# Fitting a nanobody to a DoxX family protein

A tyrosine projects from a helix of the target, a DoxX family protein from an unclassified Rothia, and the starting nanobody meets it with both loop and framework residues. All structures here are computed, and each outcome reflects a prediction of interface quality rather than a measurement.

Target sequence: MILSQLASRTALASIFLLGGKSQVENAEYIGGAVSSVAKKYNLLVEGTQVAKLSGITMATLGTTLALGLAPRTSAVVLAGMLVPTTVIGHPFWSMEDGAEKTNHTISAIKNLSIIGGLLHLATKK

Starting nanobody: EVQLVESGGGVVQPGGSLRLSCVASRIDYYLYHMAWYRQTPGNQRDWLATIDGDGGTYYADSVKGRFTVSRDNAKNTVYLQMNSLRPEDTALYYCRDRLLGYWGQGTLVTVSS

Residues are numbered sequentially along each chain. Every variant mutates the template, meaning the best nanobody so far.

## 1. Arg26 to Glu

Binder Arg26, in CDR1, sits near the similarly charged target Lys39. Does Glu here undermine what the template does well? No, it is predicted to keep pace. Glu26 forms a salt bridge with Lys39, perhaps too exposed to water to add much, and the template stays.

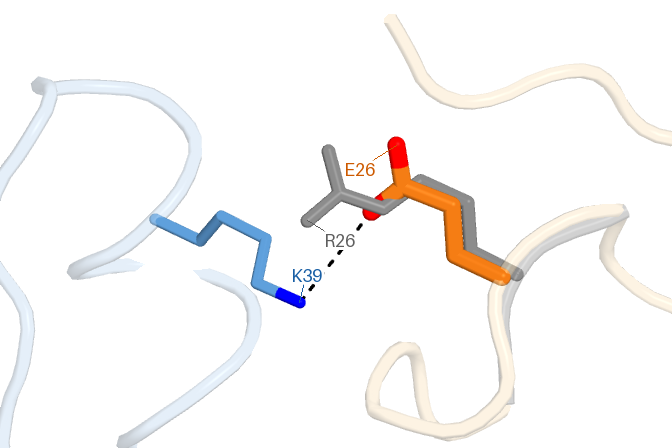
Arg26 to Glu beside target Lys39, with the old side chain gray, the new one orange and the target blue. The close-ups each come from a single predicted structure, whose polar contacts are dashed; only those that persist from model to model count as bonds in the text.

## 2. Tyr32 to Phe

In CDR1, Tyr32 rests against target Tyr29, Ala33 and Ile88. Does changing it to Phe sacrifice binding strength? No, predicted strength is preserved, though the mutation is not kept. Phe32 retains the Tyr29 and Ala33 contacts but loses Ile88, while binder Leu100 gains a backbone hydrogen bond to target Lys40. The hydroxyl seems dispensable.

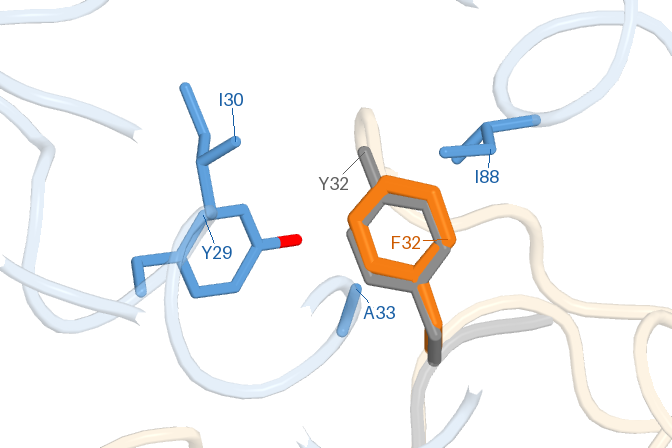
Tyr32 to Phe among target Tyr29, Ile30, Ala33 and Ile88.

## 3. Leu31 to Tyr, Leu99 to Ile, Leu100 to Ser

CDR1's Leu31 grazes target Tyr29. In CDR3, Leu99 touches target Val37, Ile88 and Pro91, and Leu100 touches target Ser36 and Val37. Are these mutations likely to hurt the interaction? Yes, they are predicted to hurt it. The variant has no reliable placement, but disturbed hydrophobic packing around Val37 is a plausible cause.

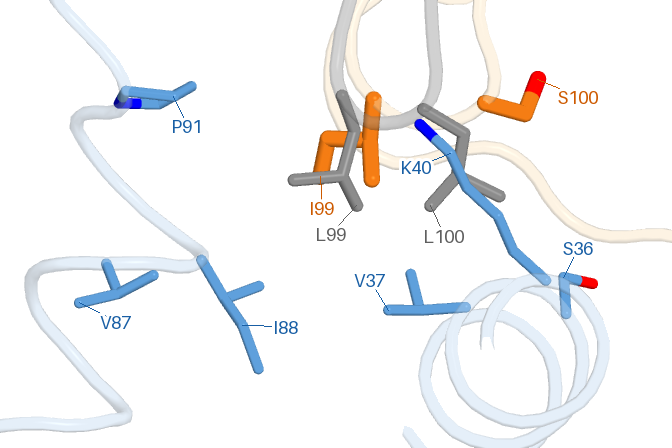
Leu99 to Ile and Leu100 to Ser near target Ser36, Val37, Ile88 and Pro91.

## 4. Tyr30 to Thr, Tyr32 to Arg, Tyr58 to Asp

CDR1's Tyr30 lies against target Tyr29 and Gly32, its backbone bonded to Ser36, while binder Tyr32 covers target Tyr29, Ala33 and Ile88. CDR2's Tyr58 contacts target Ala99 and Glu100 and hydrogen-bonds to Asn103. Is complex formation favored or disfavored by replacing all three? It is strongly disfavored in the prediction, leaving the contacts uncertain. Lost aromatic surface and a new acid near Glu100 may both contribute.

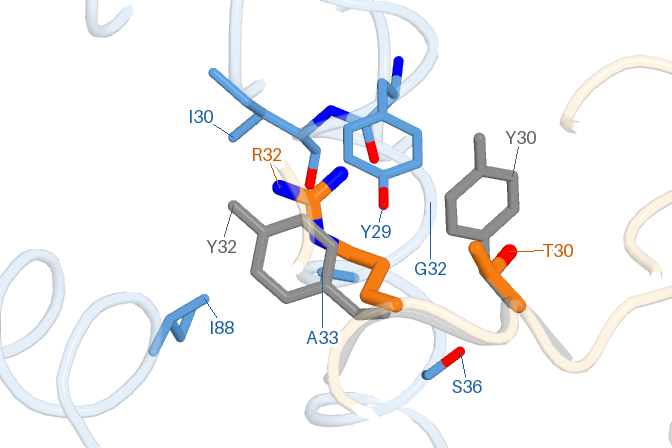
Tyr30 to Thr and Tyr32 to Arg, overlaid on the template's pose, near target Tyr29, Gly32, Ala33 and Ile88.

## 5. Tyr32 to Leu

Binder Tyr32 presents a ring to target Tyr29, Ala33 and Ile88. Does the nanobody bind better with Leu there? No, it is predicted to bind worse, with no dependable pose. Since Phe is tolerated, this patch seems to prefer a flat aromatic ring to a branched hydrophobic group.

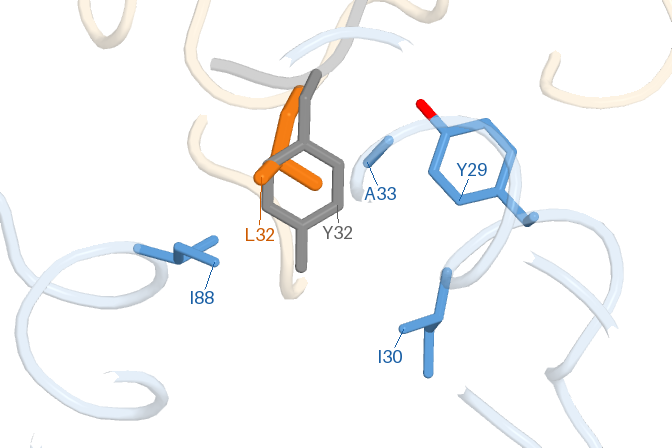
Tyr32 to Leu among target Tyr29, Ile30, Ala33 and Ile88.

## 6. Asp52 to Phe

CDR2's Asp52 touches and hydrogen-bonds to target His104, close to the likewise negative target Glu100. Does Phe make this a weaker binder? Yes, a far weaker one by prediction. No trustworthy arrangement emerges, but the ring cannot supply that hydrogen bond and may be too bulky.

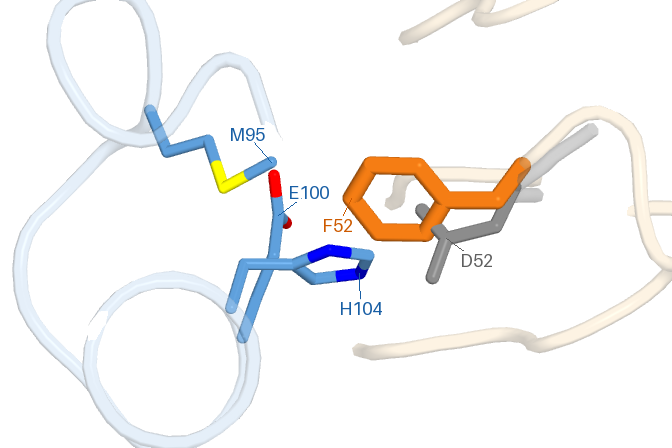
Asp52 to Phe near target Met95, Glu100 and His104.

## 7. Arg26 to Tyr

Binder Arg26 still faces the positive target Lys39. Does Tyr here undermine the template? No, modelled binding keeps pace, and the template stays. Tyr26 leans on Lys39, and binder Leu100 gains a backbone bond to target Lys40, but binder Arg98 loses its salt bridge to target Glu96. Position 26 appears indifferent to charge.

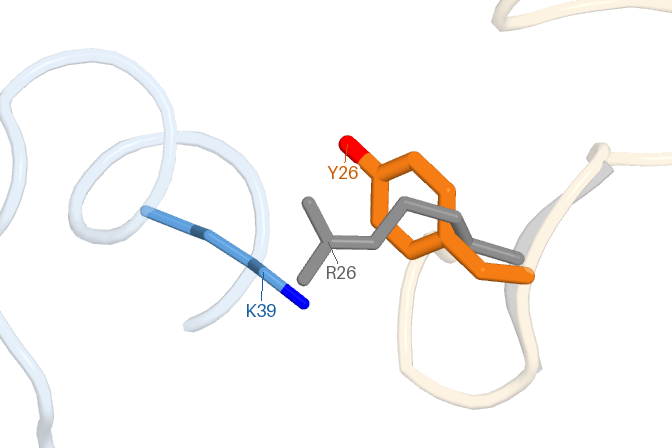
Arg26 to Tyr beside target Lys39.

## 8. His33 to Trp, Tyr58 to Glu, Arg98 to Pro

CDR1's His33 hydrogen-bonds to the target backbone at Ile88 and Gly89 and touches Pro91. Binder Tyr58 meets target Ala99, Glu100 and Asn103. CDR3's Arg98 bonds to target Ser94, touches Met95 and pairs with Glu96 and Glu100. Do these mutations sacrifice binding strength? Yes, predicted strength falls sharply, and the pose is unresolved. Trp might crowd the target backbone, Glu repel Glu100, or Pro distort CDR3.

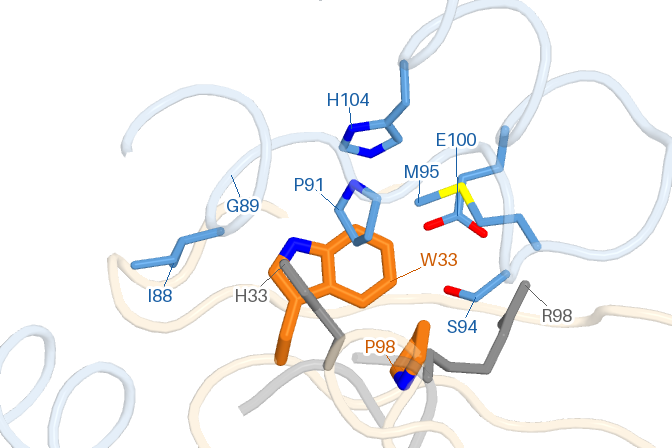
His33 to Trp and Arg98 to Pro near target Ile88, Gly89, Pro91, Ser94 and Met95.

## 9. Asp52 to Ser

Binder Asp52 bonds to target His104 beside Glu100. Is Ser likely to hurt the interaction? No, it is expected to stay about the same, so Asp remains. Ser52 keeps the hydrogen bond but not the packing, and binder Tyr30 loses contact with target Tyr29. Set against Phe, this suggests that small size and polarity matter more than charge.

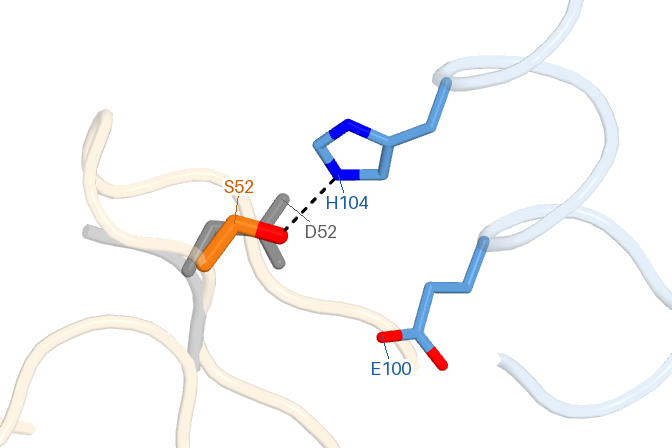
Asp52 to Ser beside target Glu100 and His104.

## 10. Tyr30 to Gly, Tyr58 to Lys, Leu100 to Asn

Binder Tyr30 covers target Tyr29 and Gly32, binder Tyr58 covers target Ala99 and Glu100, and binder Leu100 covers target Ser36 and Val37. Do these mutations favor or disfavor the complex? They are predicted to disfavor it heavily. The new contacts are unknown, but stripping packing from separate patches probably adds up.

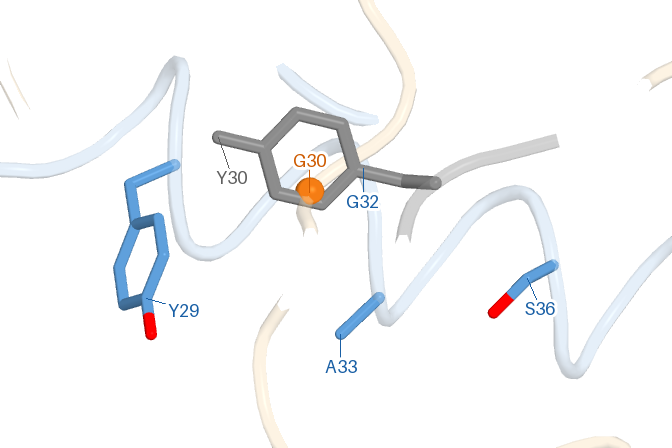
Tyr30 to Gly near target Tyr29, Gly32, Ala33 and Ser36.

## 11. Arg96 to His

CDR3's Arg96 only brushes target Ser94 and Glu96. Does the nanobody bind better with His? Yes, predicted binding improves, and this variant becomes the template. His96 makes no lasting target contact, so direct interactions do not explain the gain. Binder Asp52 is no longer close to target Glu100, which may ease repulsion.

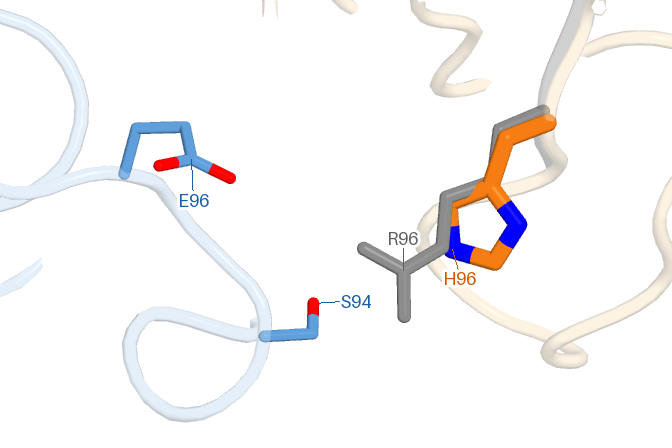
Arg96 to His near target Ser94 and Glu96.

## 12. Asp52 to Ile, Gly53 to Phe, Tyr58 to Val

Within CDR2, Asp52 bonds to target His104, Gly53 skims target Tyr29, and Tyr58 meets target Ala99, Glu100 and Asn103. Do these hydrophobic replacements make a weaker binder? Yes, computed binding is much weaker, with no credible placement. Lost hydrogen bonds and crowding are possible causes, though no mutation can be singled out.

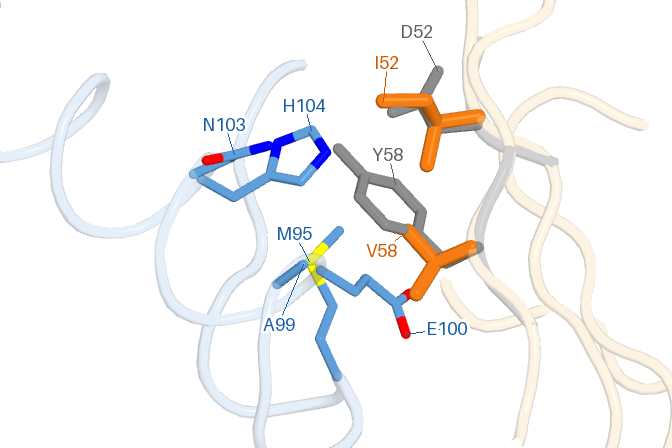
Tyr58 to Val and Asp52 to Ile, overlaid on the template's pose, near target Ala99, Glu100, Asn103 and His104.

## 13. Tyr29 to Asp, His33 to Arg, Leu99 to Asn

The binder's own Tyr29, in CDR1, touches target Ser36. Its His33 bonds to target Ile88 and Gly89, and its Leu99 sits against target Val37, Ile88 and Pro91. Do these mutations undermine the template? Yes, severely, according to the prediction. The pose is uncertain, but Arg and Asn may suit the nonpolar surface around Ile88 and Pro91 poorly.

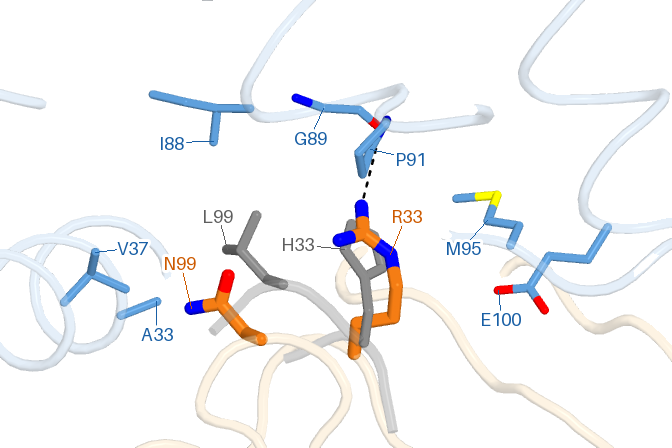
His33 to Arg and Leu99 to Asn near target Val37, Ile88, Gly89 and Pro91.

## 14. Tyr29 to Asp, Tyr30 to Phe, Arg98 to Leu

Binder Tyr29 touches target Ser36, binder Tyr30 meets target Tyr29, Gly32 and Ser36, and binder Arg98 engages target Ser94, Met95, Glu96 and Glu100. Does replacing them sacrifice binding strength? No, predicted strength improves, and all three mutations enter the template.

Asp29 forms a salt bridge with target Lys39, and Phe30 preserves the old contacts. Leu98 gives up the salt bridges but rests on Ser94 and keeps its backbone bond there. Binder Gly53 regains a backbone bond to target Tyr29. The credit cannot be divided, but Arg98's charge seems unnecessary here, and the previous variant's loss probably owes more to its other mutations than to Asp29.

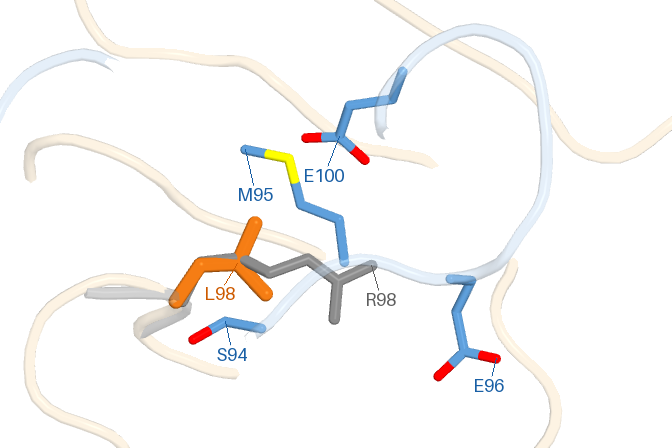
Arg98 to Leu near target Ser94, Met95, Glu96 and Glu100.

## 15. Phe30 to Tyr, Asp52 to Glu, Leu99 to Glu

Binder Phe30 lies on target Tyr29 and Gly32, binder Asp52 bonds to target His104, and binder Leu99 covers target Val37, Ile88 and Pro91. Are these mutations likely to hurt? Yes, the modelled interaction suffers greatly, and no clear pose remains. Earlier templates carry Tyr30, so suspicion falls on the glutamates, one possibly reaching toward target Glu100 and the other placing charge on a hydrophobic patch.

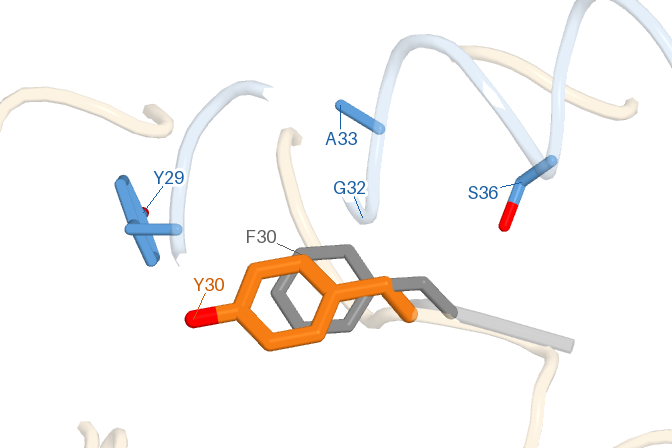
Phe30 to Tyr near target Tyr29, Gly32, Ala33 and Ser36.

## 16. Gly56 to His

CDR2's Gly56 has no consistent contact with the target. Is complex formation favored or disfavored by His? It is predicted to be favored, and the mutation is kept. His56 makes no stable contact either, so the contacts leave this gain unexplained.

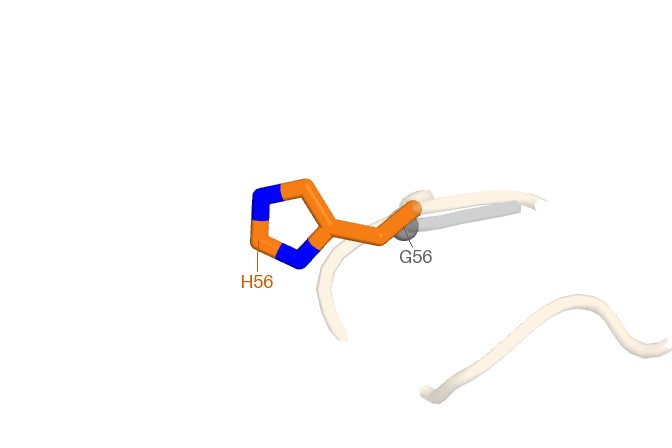
Gly56 to His, with no target residue near enough to draw.

## What this target wants from a binder

The best design carries Tyr29 to Asp, Tyr30 to Phe, Gly56 to His, Arg96 to His and Arg98 to Leu. It is predicted to bind far better than the start, although its interface is modelled with only moderate confidence.

Final nanobody: EVQLVESGGGVVQPGGSLRLSCVASRIDDFLYHMAWYRQTPGNQRDWLATIDGDGHTYYADSVKGRFTVSRDNAKNTVYLQMNSLRPEDTALYYCHDLLLGYWGQGTLVTVSS

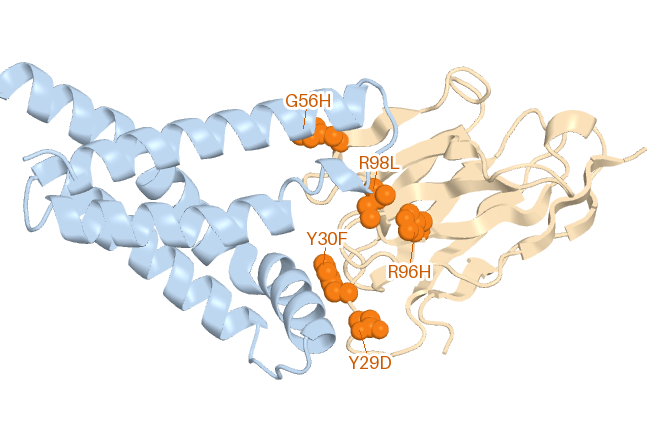
The final complex, with the target pale blue, the binder pale orange and the mutated side chains as orange spheres.

The predictions favor aromatic rings at binder positions 30 and 32 around target Tyr29, and a small hydrogen-bonding side chain at 52 facing target His104. They also support keeping binder His33, Tyr58, Leu99 and Leu100, though these are only changed in groups. Binder Asp28 and Asp29 pair with target Lys39, while position 26 is permissive. Leu suits 98 alongside its companion mutations, and His is favored at 56 and 96 without steady target contact.

The same predictions argue against Leu at 32, bulk at 52, and combinations that strip away aromatic packing or put polar side chains against target Val37, Ile88 and Pro91.